A protein surface that mixes charged side chains, exposed backbone and small nonpolar patches poses an awkward chemical problem: a binder must cover the greasy parts while repaying every polar group that it strips of water. The PH domain of mouse RalGPS2, a Ras-specific guanine nucleotide-releasing factor, presented such a surface to a helical minibinder of 79 residues. All structures and binding effects described here were computed, and none was measured.

Target sequence: AVTIQGVLRRKTLLKEGKKPTVASWTKYWAALCGTQLFYYAAKSLKATERKHFKSTSNKNVSVVGWMVMMADDPEHPDLFLLTDSEKGNSYKFQAGSRMNAMLWFKHLSAACQ

Starting binder sequence: SDFMALSIEEQIAAVEAALDKLEAAEAAGISGGEEIDDLEDVLLQFLTYLFQNFSKGEREEFFAQNPDLAARIDRFLDQ

Predicted complex (target, then binder):
Amino acid sequence: AVTIQGVLRRKTLLKEGKKPTVASWTKYWAALCGTQLFYYAAKSLKATERKHFKSTSNKNVSVVGWMVMMADDPEHPDLFLLTDSEKGNSYKFQAGSRMNAMLWFKHLSAACQ
Amino acid sequence: SDFMALSIEEQIAAVEAALDKLEAAEAAGISGGEEIDDLEDVLLQFLTYLFQNFSKGEREEFFAQNPDLAARIDRFLDQ
Repeated sequence: AVTIQGVLRRKTLLKEGKKPTVASWTKYWAALCGTQLFYYAAKSLKATERKHFKSTSNKNVSVVGWMVMMADDPEHPDLFLLTDSEKGNSYKFQAGSRMNAMLWFKHLSAACQ
Repeated sequence: SDFMALSIEEQIAAVEAALDKLEAAEAAGISGGEEIDDLEDVLLQFLTYLFQNFSKGEREEFFAQNPDLAARIDRFLDQ
């Protein structure tokens, strides 16, 4: 059962402890299901309702043990951070509105435990 | 930026306006760019609202009662 889903933009801040050479925003349809975070191409929205997903290189990741934080940026109130300290991966997410970011933060906080 | 705070009626109106512009752009041979991305974001935010606020059955009923709207949205988002 999906806990929360919707459009998110993601930017990679760290990959395996290193700042990536290219850091740009990528738009996804994201779905949190239990402790699994699924990513889909933004223009495959109905695939989750009717058919199997369009293939991407990685469809899901467990967020158990990760940390989620609201980004305290007054110019961008819809940002939150998601960090996997074990692998040294860190991501910035843009949810499009502060209310949506807080909703994602709430559900991700529970799933990361 | 405050799309999620609009009433569903206001959201539908915004979606229809975005679709009108997307359809006009398609007819003019325009695909992609910041303006197109922003218009598609209106559609995605509406679907985000539906998925976060309605059950699967309720969403299916909504689109069954609005088949032209569903088809117009799918044209741009069901790739």

In the starting model, the binder's second helix lay against the target's strands, with additional contacts from its third and fourth helices and its tail. Every substitution below was made in the binder. Each design was compared with the parent sequence, meaning the best one up to that point, and its substitutions were carried forward only if it ranked higher.

Arg59His, in the third helix, was predicted to diminish binding. The arginine had formed a salt bridge with target Glu49. Histidine is shorter and mostly uncharged, so it probably could not maintain that pairing, although the variant could not be placed reliably on the target.

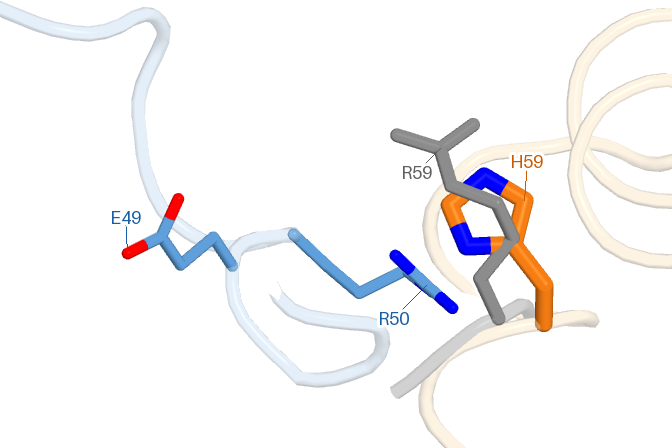
Arg59His is shown near target Glu49 and Arg50, with the old side chain gray, the new one orange and target residues blue. Dashes in these pictures mark polar contacts in a single prediction; a bond that most other predictions lack is treated as absent in the text.

With Phe51Leu and Leu77Asp, predicted affinity was far lower. Binder Phe51, on the second helix, had rested against target Gln5, Trp29 and Glu49, while binder Leu77, on the fourth, had only grazed target Lys43, Ser44 and Leu45. No dependable pose emerged. Either losing the ring or introducing a charge could have been responsible.

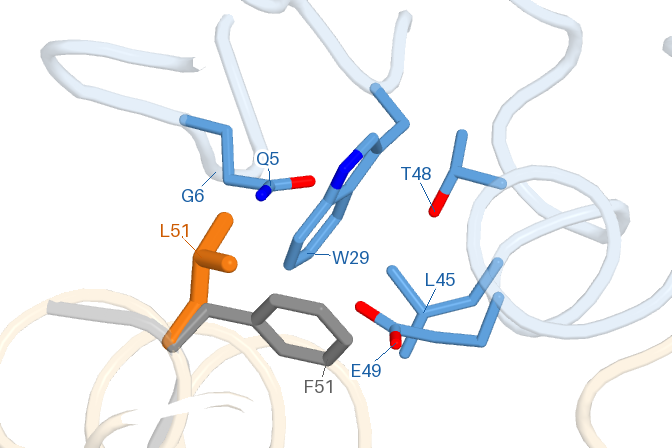
Phe51Leu is overlaid on the parent's pose, near target Gln5, Trp29 and Glu49.

Asp38Arg, Gln45Leu and Phe51Tyr together were predicted to boost binding greatly, and this design became the parent sequence. All three lay on the second helix, where position 38 made no lasting target contact before or after. Binder Gln45 had also lacked a steady partner, but leucine settled against target Val7 and Gly96, a plausible gain in nonpolar burial. Tyrosine kept the ring's packing with target Gln5 and Trp29, though not with Glu49. Binder Asp2 and Met4 also came to rest on target Ser97. The credit could not be assigned to any single substitution.

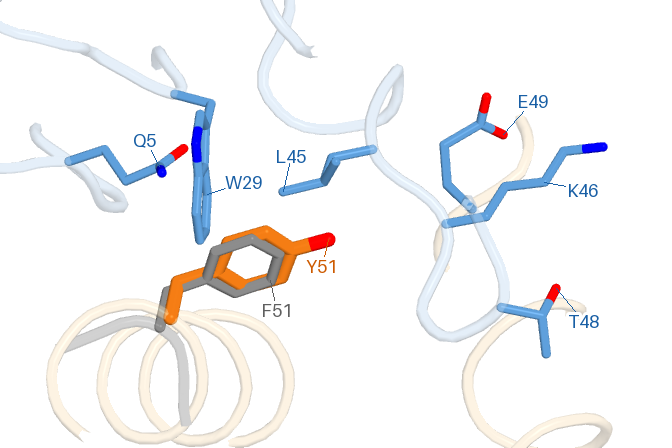
Phe51Tyr is shown among target Gln5, Trp29, Leu45 and Glu49.

Gln52Asn made the modelled interaction much stronger and was carried forward. On the second helix, the glutamine had touched target Ile4 and hydrogen-bonded to target Asn100 and the backbone of target Gln5. Asparagine retained only the backbone bond. Elsewhere, binder Leu44 gained contact with target Trp29, and binder Asp74 left target Ala47. The shorter amide may have held the strand at a smaller cost in flexibility, but the contacts alone did not explain so large a gain.

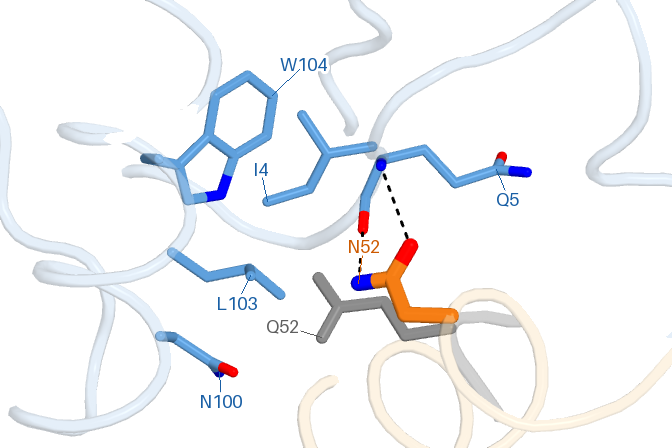
Gln52Asn is shown beside target Ile4, Gln5 and Asn100.

The pairing of Asp37Phe with Tyr51Glu was predicted to be highly deleterious. In the parent sequence, second-helix Asp37 had formed salt bridges with target Arg9 and Lys27. Binder Tyr51 had lain against target Gln5, Trp29 and Arg50 and hydrogen-bonded to the backbone of target Ala47. The new pose was uncertain, but putting a ring among basic residues and an acid against a tryptophan plausibly mismatched both sites.

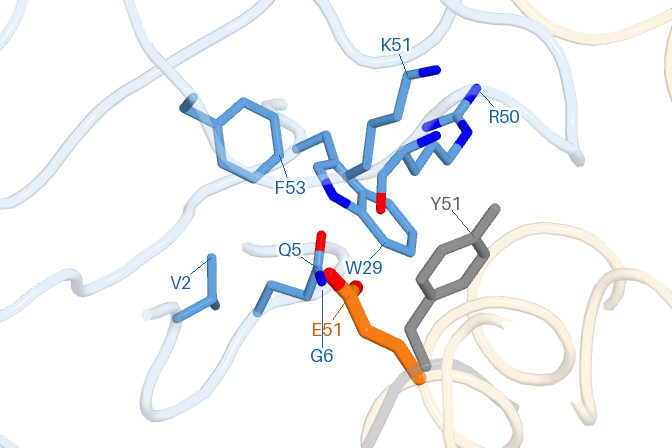
Tyr51Glu is overlaid on the parent's pose, near target Gln5, Trp29 and Arg50.

A design carrying Leu44Arg, Tyr51Gln and Phe63Tyr had much lower predicted affinity. Binder Leu44, on the second helix, had covered target Val7 and Trp29, and third-helix Phe63 had met target Ala47 and Thr48. The variant gave no trustworthy arrangement to inspect. Polar replacements at binder positions 44 and 51 may have deprived target Trp29 of its nonpolar cover, though the three effects could not be separated.

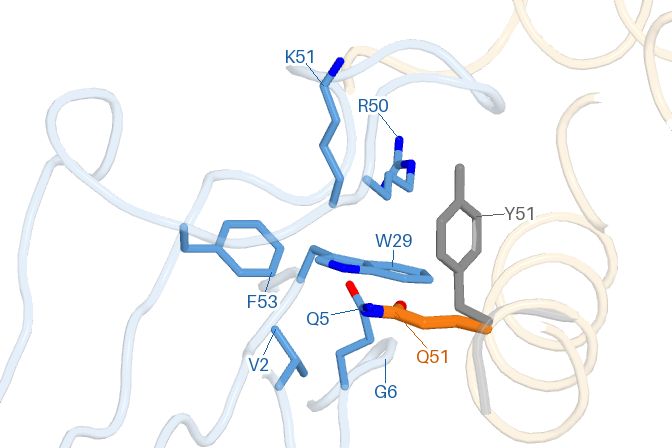
Tyr51Gln is superimposed on the parent's pose, with target Gln5, Trp29 and Arg50 nearby.

Glu40Asp, Leu45Gln and Leu77Tyr were jointly predicted to be severely damaging. Binder Glu40, on the second helix, had packed against target Lys43 and formed a salt bridge with it. Binder Leu45 had covered target Val7 and Gly96, whereas binder Leu77 had merely brushed the region around target Lys43. With the new pose unresolved, a shorter acid, lost nonpolar packing and a bulkier ring all remained possible causes.

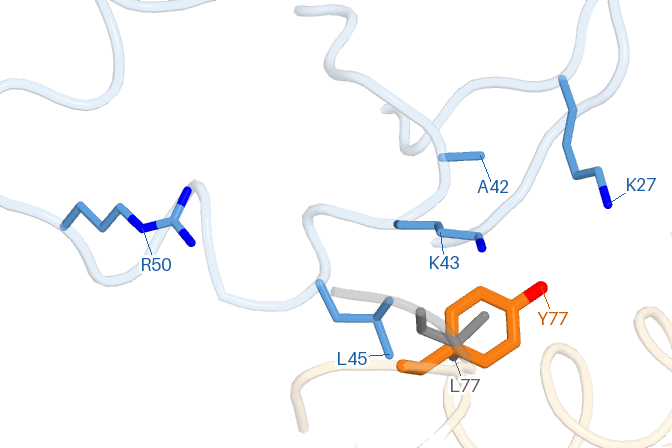
Leu77Tyr is shown near target Ala42, Lys43, Leu45 and Arg50.

Glu40Phe alone was predicted to diminish binding sharply. The ring still lay against target Lys43 but could not form the glutamate's salt bridge. New contacts from binder Ile73 and Asp74 around target Ala47 and Thr48 did not compensate. This suggested that charge pairing mattered more here than simply covering the lysine's hydrocarbon stem.

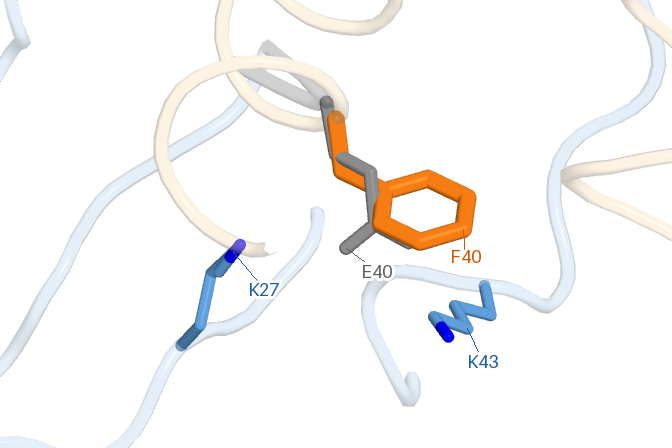
Glu40Phe is shown with target Lys27 and Lys43.

The modelled interaction became far weaker with Asp2Thr, Phe63Arg and Phe76Arg. Binder Asp2, in the opening loop, had packed against target Ser97 and Met99, hydrogen-bonding to that serine and to the backbone of target Arg98 and Met99. Aspartate suits the start of a helix such as this one, where backbone amides lack partners. Binder Phe63 had contacted target Ala47 and Thr48, and fourth-helix Phe76 had skimmed target Lys43. None of the replacements held a steady contact, and binder Met4 and Leu45 lost packing too, so the damage may have had several sources.

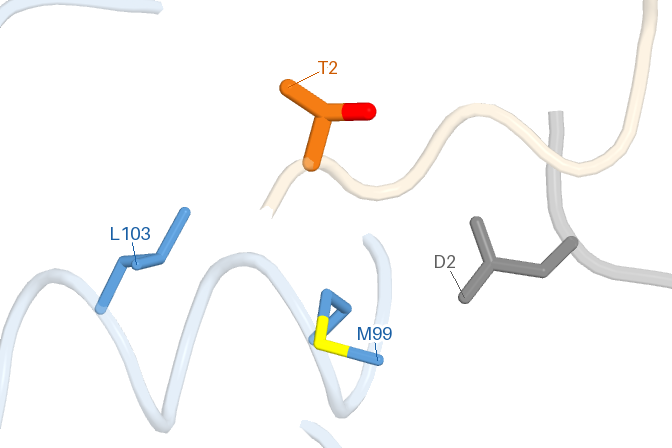
Asp2Thr is shown near target Met99 and Leu103, with the parent binder laid onto the variant's pose.

Combining Asp2Asn, Asp37Glu and Leu47Tyr lowered predicted affinity greatly. Asparagine, similar in size to aspartate but neutral, kept none of the hold on target Ser97, Arg98 and Met99. Binder Glu37 paired with target Lys27 but no longer with Arg9. At second-helix position 47, tyrosine stayed on target Trp29 while exchanging target Ala47 and Arg50 for target Leu45. The repeated loss of contacts at binder position 2 pointed to a role for its charge, although neither design isolated it.

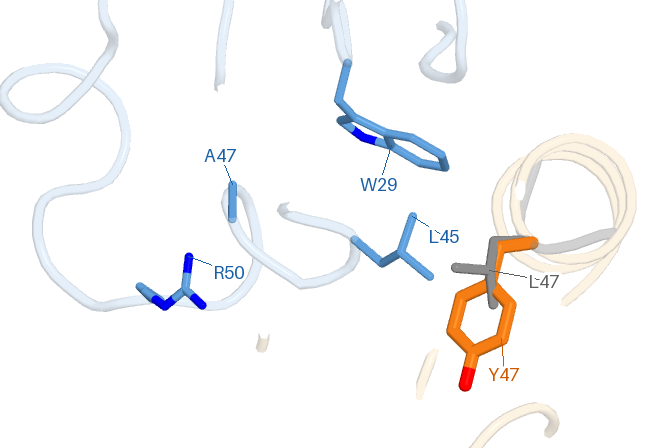
Leu47Tyr is shown among target Trp29, Leu45, Ala47 and Arg50.

Leu44Phe with Ile73Val was predicted to be beneficial, and both entered the parent sequence. Where leucine had touched target Val7 and Trp29, phenylalanine spread across target Val7, Lys27, Ala42, Lys43 and Leu45. On the fourth helix, isoleucine had scarcely reached target Ala47, and valine had no stable partner, so the ring seemed the likelier contributor. The surroundings shifted as well: binder Glu40 gained a salt bridge with target Lys27, binder Tyr51 reached target Leu45, and binder Lys56 met target Glu49. In exchange, binder Asp37 lost its salt bridges and binder Leu45 left target Val7.

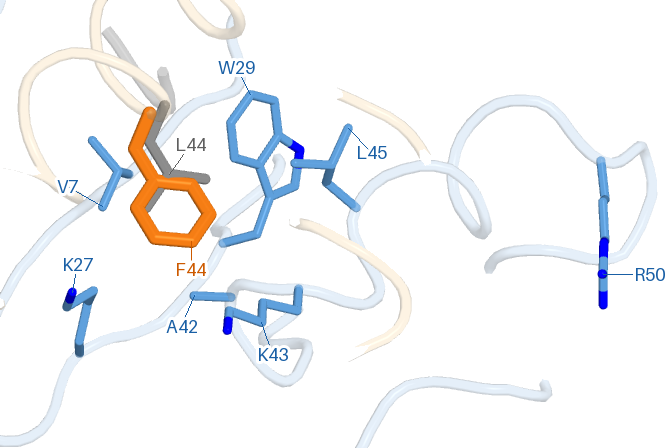
Leu44Phe is shown with target Val7, Lys27, Trp29, Ala42, Lys43 and Leu45.

Thr48Ser, on the second helix, was predicted to be strongly deleterious. Serine preserved the hydrogen bond to the backbone of target Val7 but lost threonine's packing against target Gly6. Contacts of binder Phe44 with target Leu45 and of binder Lys56 with target Glu49 also disappeared. Glycine leaves a hollow on a strand, and threonine's methyl group probably filled it while helping to seat the helix.

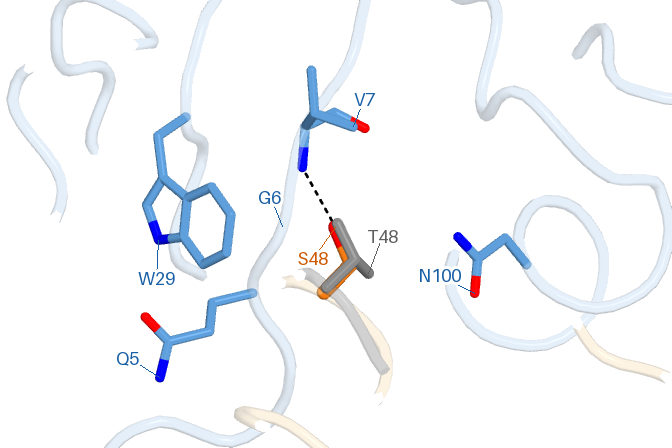
Thr48Ser is shown beside target Gln5, Gly6 and Val7.

Predicted affinity was lower with Tyr51Trp. Like the tyrosine in this parent sequence, tryptophan lay against target Gln5, Trp29, Leu45 and Glu49 and hydrogen-bonded to that glutamate, so its own contacts did not explain the decline. Binder Phe44 lost touch with target Leu45, hinting that the larger ring disturbed neighbouring packing.

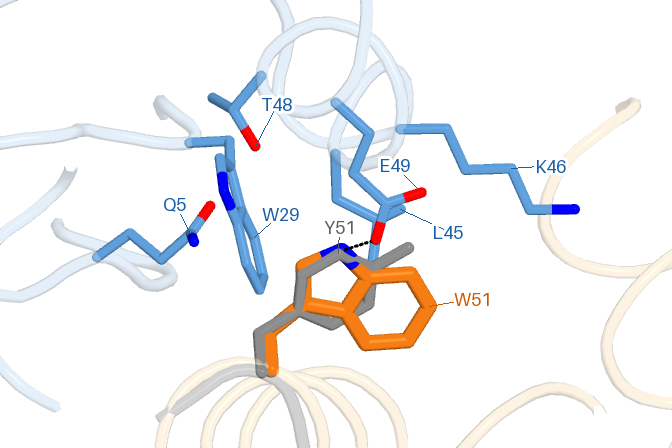
Tyr51Trp is shown among target Gln5, Trp29, Leu45 and Glu49.

Arg59Leu left the modelled interaction much weaker. The salt bridge to target Glu49 vanished, and leucine found no steady partner. That glutamate also lost its hydrogen bond from binder Tyr51 and its packing with binder Lys56, while binder Phe44 parted from target Leu45. Together with the histidine result, this suggested that a long, positive side chain helped organize this edge of the interface.

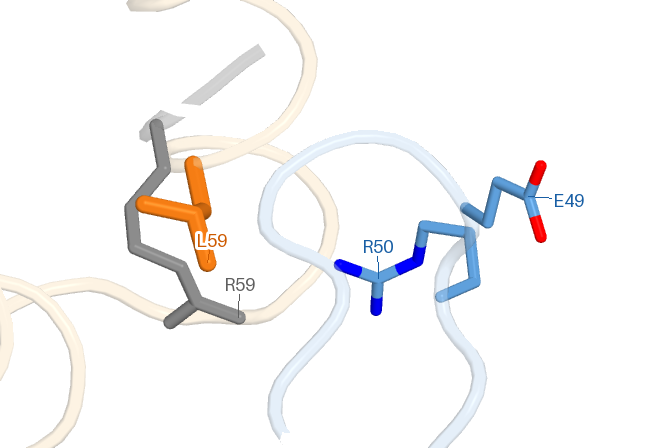
Arg59Leu is shown near target Glu49 and Arg50.

Asp37Tyr, Tyr51Val and Asn52Ser were predicted to diminish binding greatly, and the binder adopted a different pose. Its Asp37 had only grazed target Arg9, whereas tyrosine reached target Val7, Arg9, Gln94, Ala95 and Gly96 and added hydrogen bonds. However, valine lost the ring's packing around target Trp29, and serine lost the bond to the backbone of target Gln5. Both ended up in glancing contact with target Tyr40. The new patch apparently could not make up for the old arrangement.

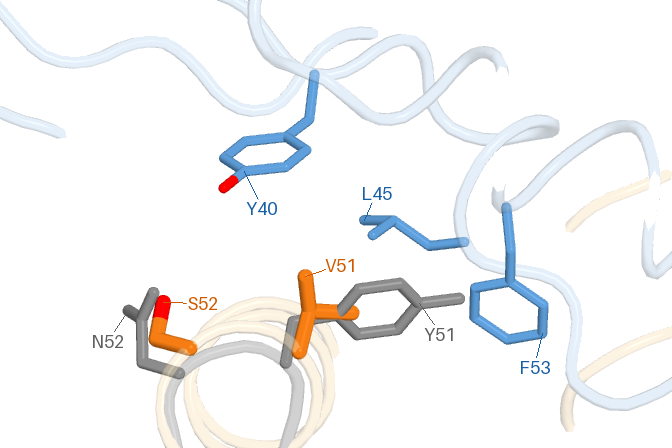
Tyr51Val and Asn52Ser are shown near target Tyr40, Leu45 and Phe53, with the parent binder laid onto the variant's pose.

Lys56Tyr, in the third helix, was predicted to be damaging. Both side chains leaned on target Glu49, but tyrosine offered no positive charge to complement it, which may have mattered. Binder Phe44 also lost target Leu45. Along the binder's fourth helix, Asp78 replaced Asp74 as the salt-bridge partner of target Lys46, and binder Leu77 moved from target Lys43 to Lys46.

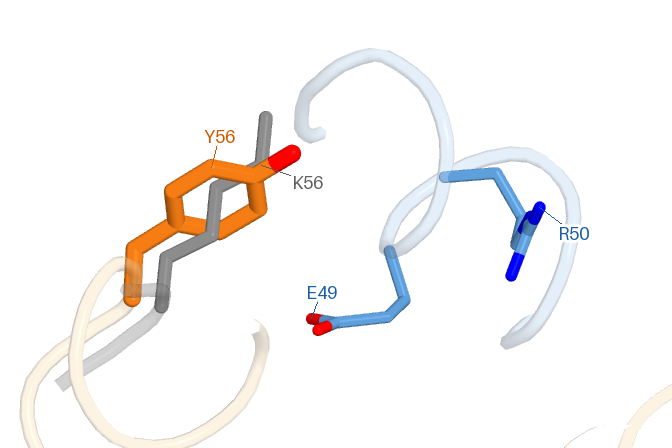
Lys56Tyr is shown beside target Glu49 and Arg50.

The best design overall carried Asp38Arg, Leu44Phe, Gln45Leu, Phe51Tyr, Gln52Asn and Ile73Val. Its predicted affinity was far higher than that of the starting binder, and its interface was modelled with confidence.

Final binder sequence: SDFMALSIEEQIAAVEAALDKLEAAEAAGISGGEEIDRLEDVLFLFLTYLYNNFSKGEREEFFAQNPDLAARVDRFLDQ

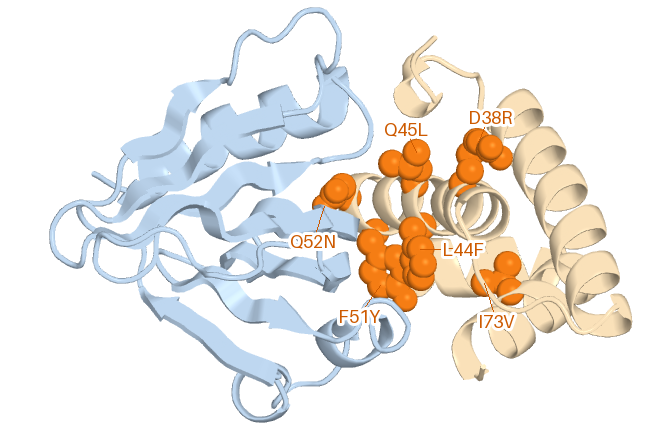
The whole final complex is shown with the target pale blue, the binder pale orange and the side chains that differ from the start as orange spheres.

Against this target, the predictions favored an interface carried by the binder's second helix: phenylalanine at 44 between target Val7 and Leu45, threonine at 48 over target Gly6, tyrosine at 51 against target Trp29, and asparagine at 52 on the backbone of target Gln5. Leucines at binder positions 45 and 47 extended the packing, and binder Asp2 capped a target helix, although these residues, like the phenylalanine, were tested only alongside other changes.

Around that centre, the predictions favored complementary charges, with binder Glu40 facing target Lys27 and Lys43, and binder Lys56 and Arg59 facing target Glu49. Binder Asp41, paired with target Arg9 and Lys27, and binder Asp74, paired with target Lys46, fitted the pattern but were never varied. The changes to avoid, as modelled, were removing the charges at binder positions 40, 56 or 59, trimming the threonine at 48, and giving position 51 a larger ring or, judging from combined substitutions, no ring at all.